# Shaping a minibinder against an Asp23/Gls24 family protein

The surface covered by this binder consists of a helix, the loop leading into it and a neighbouring β-strand. It belongs to an Asp23/Gls24 family envelope stress response protein from Novibacillus thermophilus, possibly represented here by a single domain. All structures and effects below are computed rather than measured, and real binding may differ.

Target sequence: MKTMEHQDWTPFDQTALGTVEIAPEVIEFIAGTAALDVEGVHALSGGFVGDIQEKLGRKNVRKGIRVRIGDQEVEVALSVIMVYGSSIPRVANELQHKVKQSIETMTSLTVKRVNVYVTGVAWDK

Starting binder, 73 residues: PVIVFPYDEDRENSIKAKQALISWYADYLSKIFPEEYVEEFSEVLKSKIKELTYSEFIDLGDEVIEEFKKENQ

Structure prediction before any mutation:
Amino acid sequence: MKTMEHQDWTPFDQTALGTVEIAPEVIEFIAGTAALDVEGVHALSGGFVGDIQEKLGRKNVRKGIRVRIGDQEVEVALSVIMVYGSSIPRVANELQHKVKQSIETMTSLTVKRVNVYVTGVAWDK
Amino acid sequence: PVIVFPYDEDRENSIKAKQALISWYADYLSKIFPEEYVEEFSEVLKSKIKELTYSEFIDLGDEVIEEFKKENQ
């Protein structure tokens, strides 16, 4: 009953009516921009590839962000480096709410999950 | 080591999530304060675990840490 009752409402079944499919890259950009605006977040943690892009002179706002887009829902994971001495639970909580709010404000998607991975701390310069 | 903060819509009232916060605060404080302060702090948070939401729990944790710092200047 559940699976057959909503088959007509999948995004692919309504493309002819102007249904908008949002690319994961758009969500990554929104989440990254929001995360870097949070006080206490030093940087996103993108590993080797992200470090190379950063050396080429541009901040990679999508570094360390993973997105899964489902049926009108999205799950986000962010890897971040936090500022030394900040309240890490508070910064993580503010980060999660800011990312959720930014995505939901700019898209029609519901953010189901925002997981934050604190991979390190950095001194405030 | 990687510290994980999961979030979903149910977290604000999750006892497990608040217990994880207590553990994080206790580990953090053990590097700064004697064990008796860490135990006192943990008991304060535990006493409020059913009363406060996750966000309020963070507010309490931060406030108590600041009070301990003032007492030990």

The binder's N-terminal strand and the following loop run alongside target residues V114 to T119. Its first helix rests against target I88 and P89, and its third helix meets target S87, P89, R90 and N93. Every mutation is in the binder, and each mutant is built from and compared with the running best, initially the starting design.

## 1. I58→R

As a variant of the running best, I58→R is predicted to be a far weaker binder. I58, in the third helix, lies against target P89, R90 and N93; with arginine there, the complex cannot be modelled reliably. A compact hydrophobic group probably suits the proline ring better than a long, charged one, which could also repel target R90.

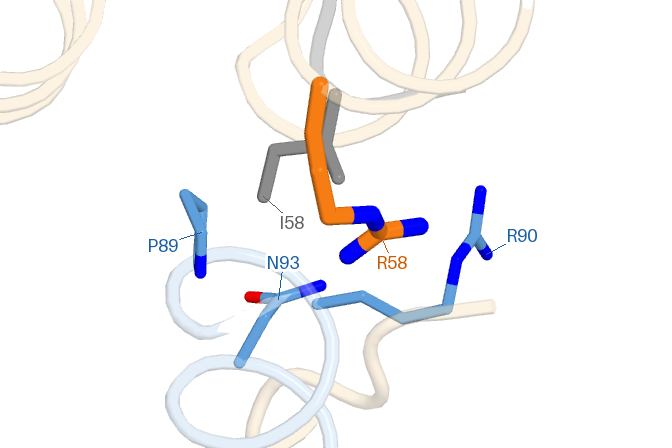
I58→R overlaid on the running best's pose near target P89, R90 and N93, with the old side chain gray, the new one orange and target residues blue. Dashes in these pictures mark polar contacts in a single prediction; the discussion ignores those that don't recur across predictions.

## 2. F5→T

For F5→T, the predicted consequence for complex formation is a large loss. F5 projects from the binder's strand into a hydrophobic patch of target I88, P89, A92 and V118, while its backbone hydrogen-bonds to target Q96 and V116. The mutant has no dependable placement. Threonine favors strands, but is presumably too small and polar to replace the ring.

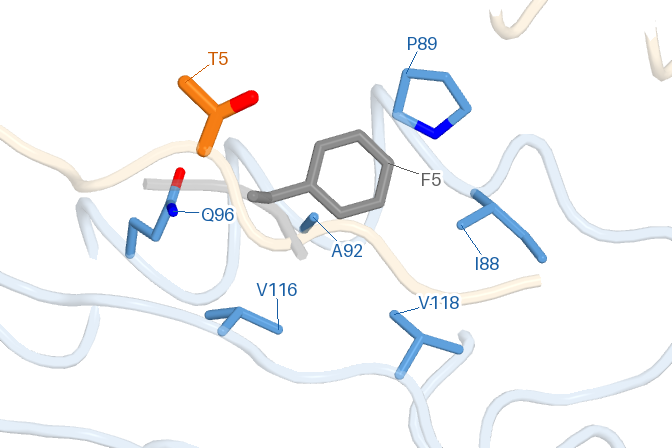
F5→T overlaid on the running best's pose, among target I88, P89, A92 and V118.

## 3. W24→Y

As a result of W24→Y, predicted affinity is gained. In the first helix, tryptophan contacts target I88 and P89, whereas tyrosine contacts only P89. Aromatic rings stack well against proline, and the smaller ring may fit more easily, although the contacts alone do not explain the gain. This mutant becomes the running best.

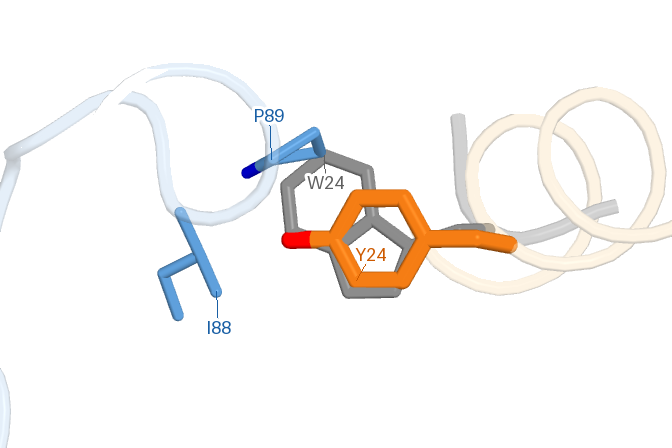
W24→Y beside target I88 and P89.

## 4. V2→P

With V2→P, modelled binding weakens sharply. Both residues rest against target Y117 and T119, so side-chain contacts offer no explanation. Proline lacks an amide hydrogen and restricts the backbone, which might disturb the binder strand that begins just after it. V2 stays.

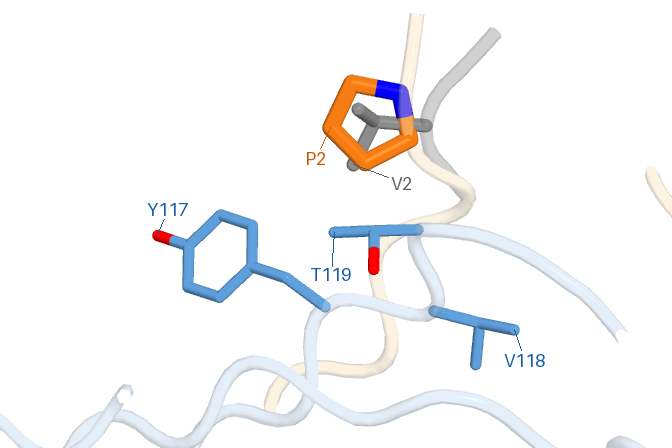
V2→P next to target Y117, V118 and T119.

## 5. E9→P + L29→V + E39→D

The mutant E9→P + L29→V + E39→D is predicted to bind about as well as the running best. In the binder's loop, E9 grazes target K112, and proline grazes target V111 and K112. Positions 29 and 39, in the first and second helices, make no lasting contact before or after. The interface hardly changes, and none of these mutations is kept.

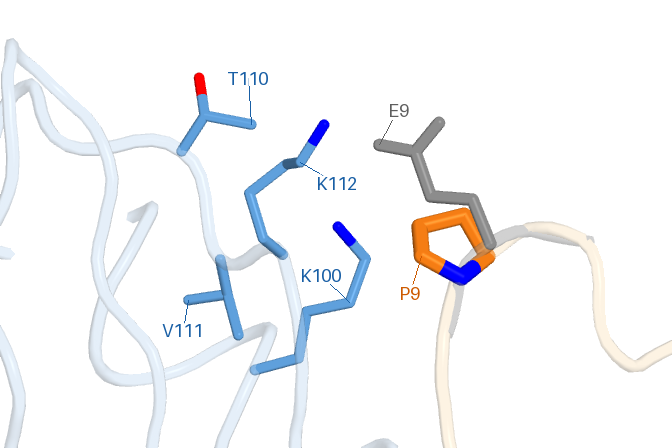
E9→P near target K100, V111 and K112.

## 6. V2→P + Y7→W + R11→E

For V2→P + Y7→W + R11→E, the computed consequence is a large loss. Binder P2 touches target T119 but no longer Y117. In the loop, W7 preserves tyrosine's contacts with target Q96, K100, V114 and N115 and adds H97, while E11 forfeits arginine's hydrogen bonds to target N93 and Q96. Binder Y54 gains contact with that asparagine. Because V2→P is damaging alone, the other two mutations cannot be judged separately.

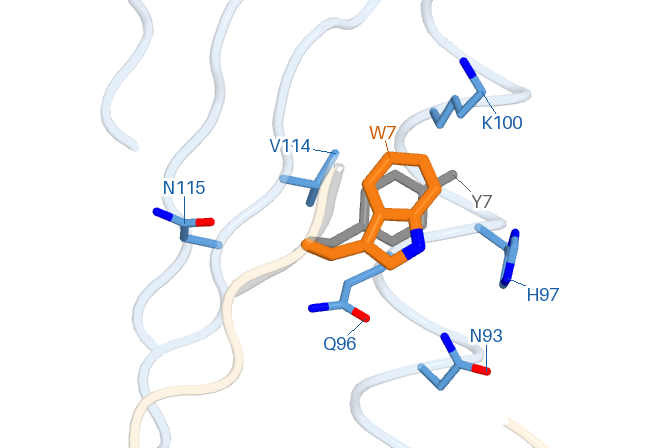
Y7→W among target Q96, H97, K100 and V114.

## 7. E12→L

As a result of E12→L, much of the predicted affinity is lost. This loop glutamate only brushes target N93 and H97, yet the leucine mutant yields no trustworthy complex. Such slight contacts do not account for the effect. Perhaps a hydrophobic side chain is ill suited to these polar neighbours or alters the loop's shape.

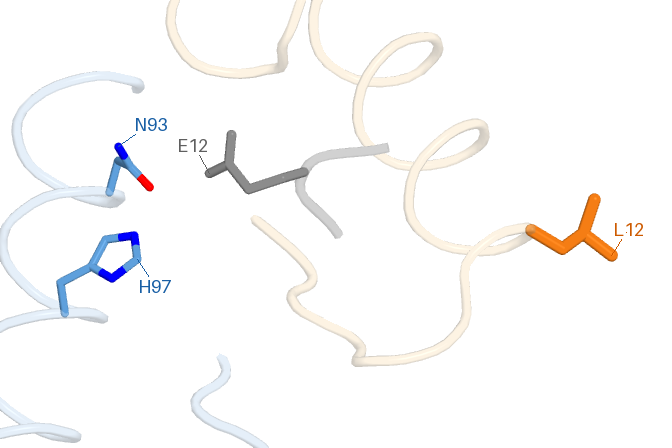
E12→L overlaid on the running best's pose, near target N93 and H97.

## 8. D10→E

With D10→E, predicted binding holds roughly steady. Neither acid keeps up a contact with the target from this loop position. The mutation preserves the charge and adds just one methylene group, which the loop seems to tolerate. The running best retains D10.

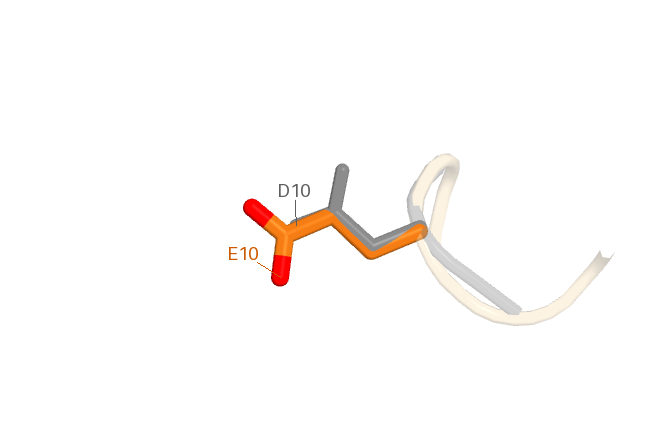
D10→E, with no target residue close enough to be drawn.

## 9. A17→R

As a variant of the running best, A17→R is expected to be a weaker binder. Alanine has no lasting target contact, whereas arginine reaches from the first helix to hydrogen-bond with target N93 and Q96. Meanwhile, binder R11 loses its bond to target Q96, and binder Y7 loses its backbone bond to target V114.

New contacts, from binder P6 to target Q96 and from binder Y7 to target K112 and R113, suggest a shifted loop. In this setting the rearrangement apparently costs more than it returns, and the mutation is set aside.

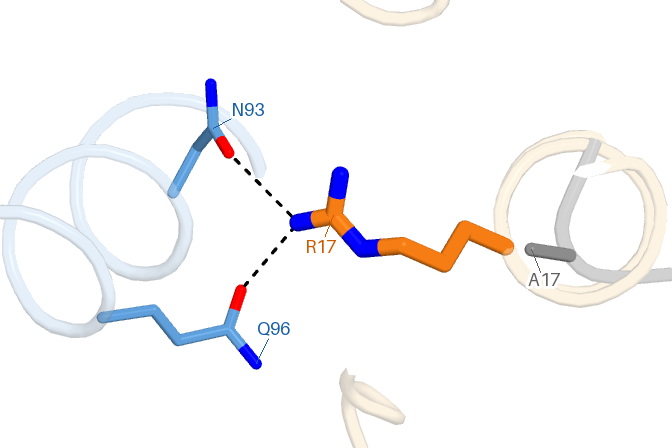
A17→R facing target N93 and Q96.

## 10. F5→N + E9→Q + Y25→W

The predicted consequence of F5→N + E9→Q + Y25→W is a large loss. The mutations replace the ring in the hydrophobic patch, a loop residue grazing target K112, and a first-helix tyrosine against target P89. No reliable arrangement emerges. Given the result with threonine, the small, polar N5 is a likely cause, though it is not tested alone.

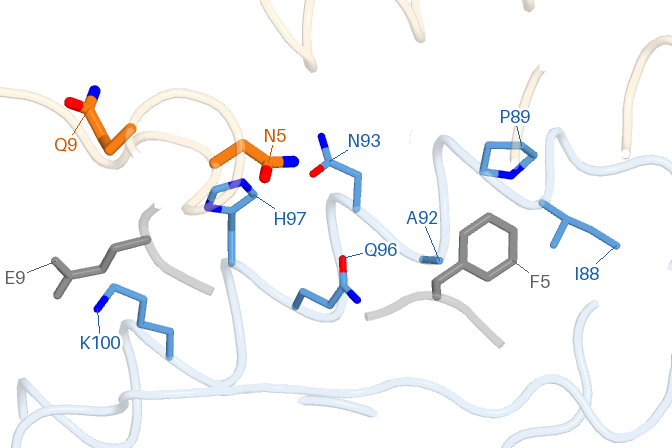
F5→N and E9→Q overlaid on the running best's pose, with target I88, P89, A92, Q96 and K100.

## 11. Y7→N

As a result of Y7→N, predicted affinity falls steeply. Y7 lies against target Q96, K100 and V114, and its backbone hydrogen-bonds to target V114 and N115. The mutant's position on the target is uncertain. Asparagine could make the same backbone bonds, so the broad aromatic ring is probably what holds this segment in place.

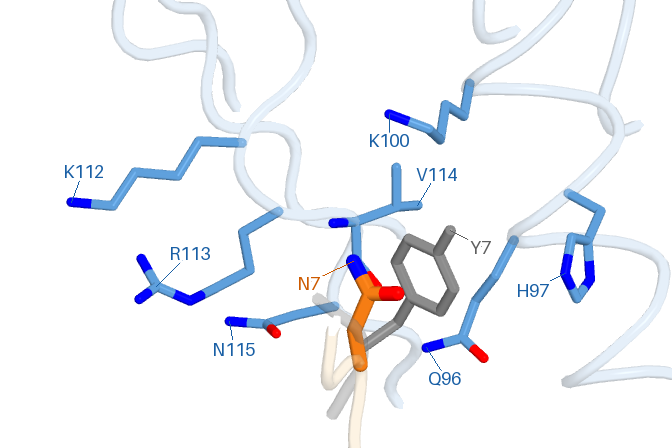
Y7→N near target Q96, K100, V114 and N115.

## 12. F5→L

With F5→L, modelled binding weakens greatly. Leucine keeps the backbone bond to target Q96 but loses the bond to target V116 and the contacts with target I88, P89, A92 and V118. Binder Y7 also loses its backbone bonds to target V114 and N115. Hydrophobicity alone seems insufficient: the size and flat shape of phenylalanine may anchor the whole pairing.

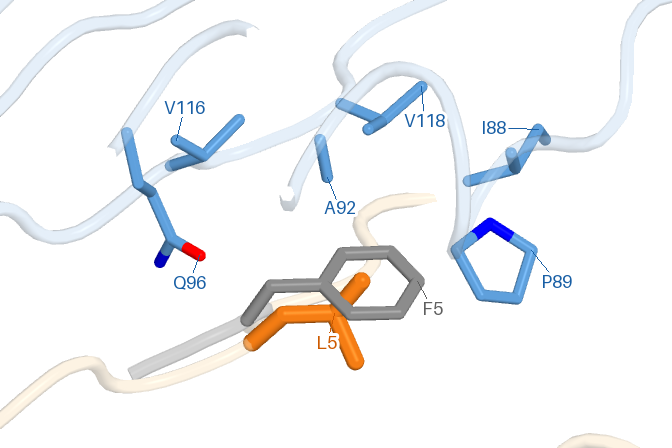
F5→L among target I88, P89, A92, V116 and V118.

## 13. P6→Y + R11→K + D59→L

The mutant P6→Y + R11→K + D59→L is predicted to be a far weaker binder. In the loop, Y6 settles against target N115, which proline only skims, and K11 preserves the hydrogen bonds to target N93 and Q96. Binder Y54 gains contact with target N93. In the third helix, however, L59 cannot maintain aspartate's salt bridge to target R90. That lost charge pair, or the removal of proline's rigidity, could explain the result.

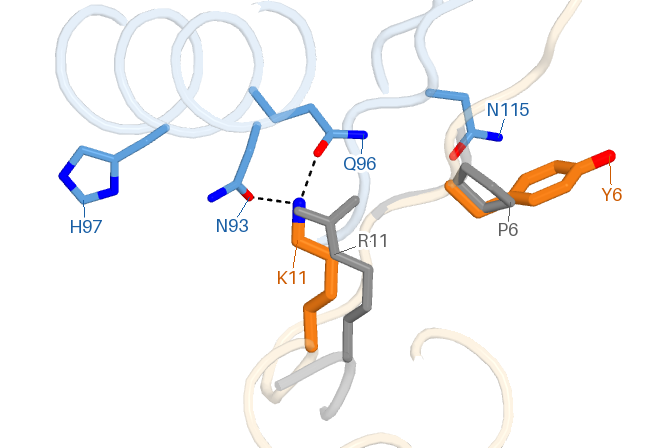
R11→K and P6→Y near target N93, Q96, H97 and N115.

## 14. Y7→R + R11→A + I58→Y

For Y7→R + R11→A + I58→Y, the consequence is a large predicted loss, with no well-defined complex. Binder R7 replaces the ring beside target K100 with a like charge, A11 cannot reproduce the side-chain bonds to target N93 and Q96, and Y58 may crowd target P89 and R90. Their separate effects are unknown.

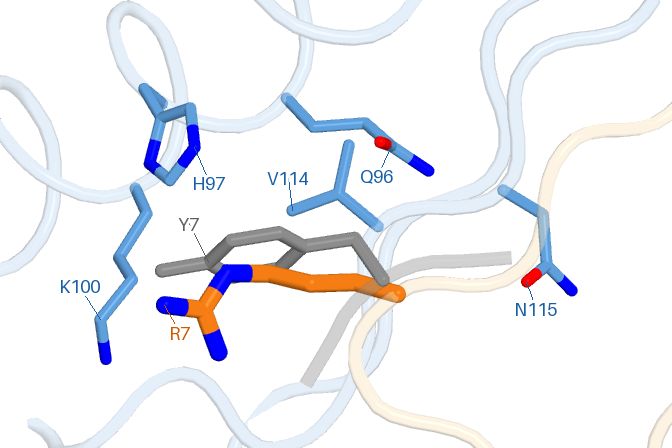
Y7→R beside target Q96, H97, K100 and V114.

## 15. V4→I + Y7→N + I58→S

As a result of V4→I + Y7→N + I58→S, computed affinity drops markedly, and the binder cannot be placed with assurance. I4 modestly enlarges a strand residue facing target Y117, while S58 offers little hydrophobic surface to target P89. Y7→N alone already causes a large loss, so this mutant says little about its partners.

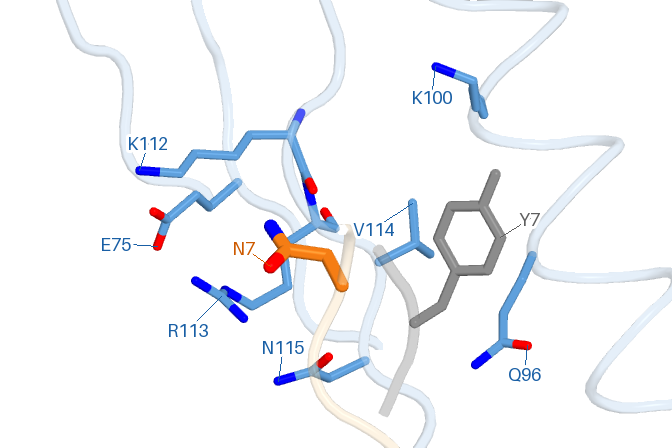
Y7→N overlaid on the running best's pose, near target Q96, K100, V114 and N115.

## 16. I3→M + F5→I + I58→M

With I3→M + F5→I + I58→M, predicted binding weakens severely, leaving no credible model of the complex. I3 pairs with target V118 through its backbone, while F5 and I58 both contact target P89. Every replacement is hydrophobic, so shape probably matters. Loss of the ring at position 5 could suffice, as it does with leucine.

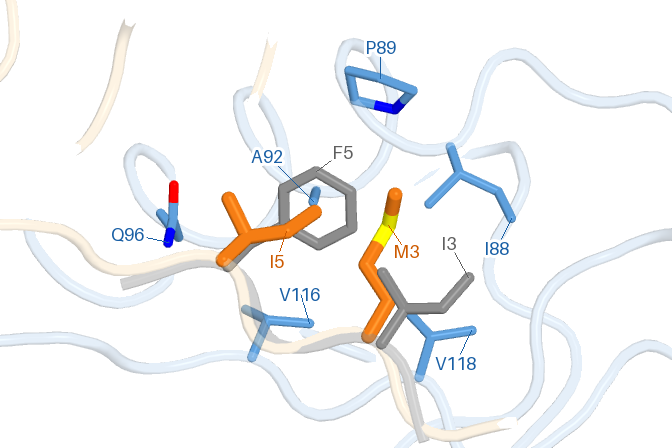
F5→I and I3→M near target I88, P89, A92 and V118.

## 17. E9→P + A17→R + E67→K

As a variant of the running best, E9→P + A17→R + E67→K is predicted to be a stronger binder. P9 now rests against target K100 and K112, and R17 takes over from binder R11 in hydrogen-bonding to target N93 and Q96. Position 67, in the third helix, remains without steady contact. Binder D10 forms a salt bridge with target K112, and binder Y7 and E12 hydrogen-bond to target H97. Y7 leaves target K100 but keeps its backbone bond to target V114.

A17→R alone is unfavorable, and E9→P is neutral in mutant 5. Proline may stiffen the loop in a shape that accommodates the arginine, but a contribution from K67 cannot be excluded. All three mutations enter the running best.

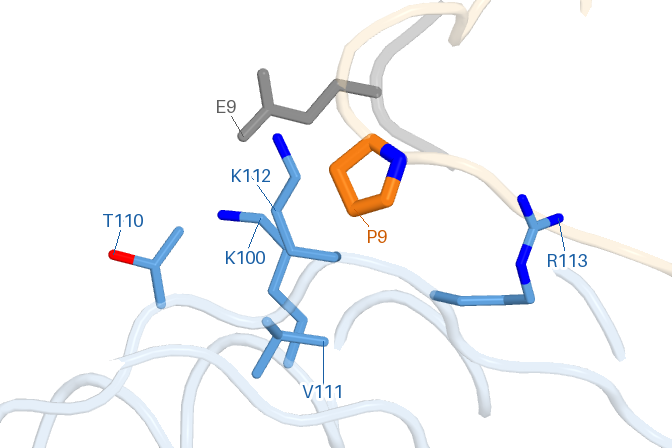
E9→P beside target K100, V111, K112 and R113.

## 18. V2→P + D8→E + K50→N

For V2→P + D8→E + K50→N, the modelled consequence is a large loss. Binder P2 still contacts target Y117 and T119, E8 gives up aspartate's faint contacts with target K112 and R113, and position 50, in the second helix, stays out of contact. Binder Y7 shifts from target H97 toward K100 and R113, losing its backbone bond to target V114, while binder P6 bonds to target Q96. V2→P is again the chief suspect, and the mutant is dropped.

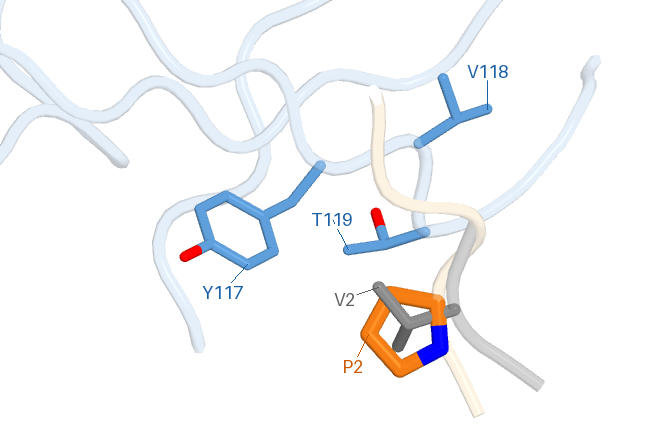
V2→P alongside target Y117, V118 and T119.

## The resulting design

The best design overall is mutant 17, which carries E9→P + A17→R + W24→Y + E67→K. It is predicted to bind far better than the starting design, with a confidently modelled interface.

Final sequence: PVIVFPYDPDRENSIKRKQALISYYADYLSKIFPEEYVEEFSEVLKSKIKELTYSEFIDLGDEVIEKFKKENQ

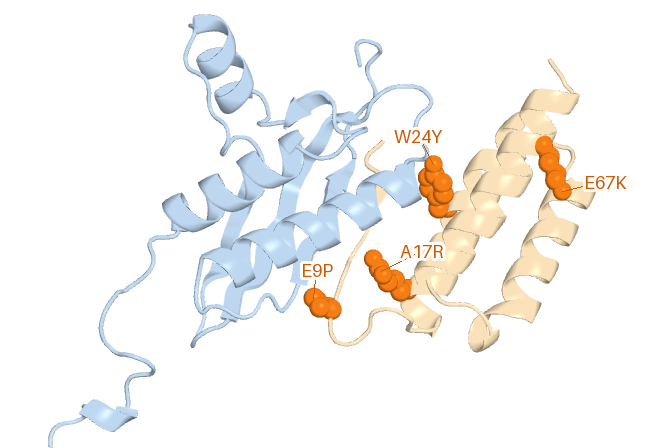
The final complex, with the target pale blue, the binder pale orange and side chains that differ from the start as orange spheres.

## What this target wants from a binder

The predictions favor backbone pairing along target V114 to V118, supported by two aromatic side chains. Binder F5 fills the patch of target I88, P89, A92 and V118, and binder Y7 lies against target Q96, H97 and V114. Target P89 is further enclosed by binder L21, Y24, Y25 and I58, with tyrosine preferred to tryptophan at position 24.

Around this core, the favored design pairs binder acids D59 and D62 with target R90, and binder D10 with target K112. Binder R17 supplies hydrogen bonds to target N93 and Q96, but is favored only in combination with binder P9 and K67.

The predictions argue against smaller or nonaromatic residues at binder positions 5 and 7, proline at 2, leucine at 12 and arginine at 58. They also warn against adding a contact at the expense of the backbone pairing: every reliably modelled mutant that loses the bond between binder Y7 and target V114 is expected to bind more weakly.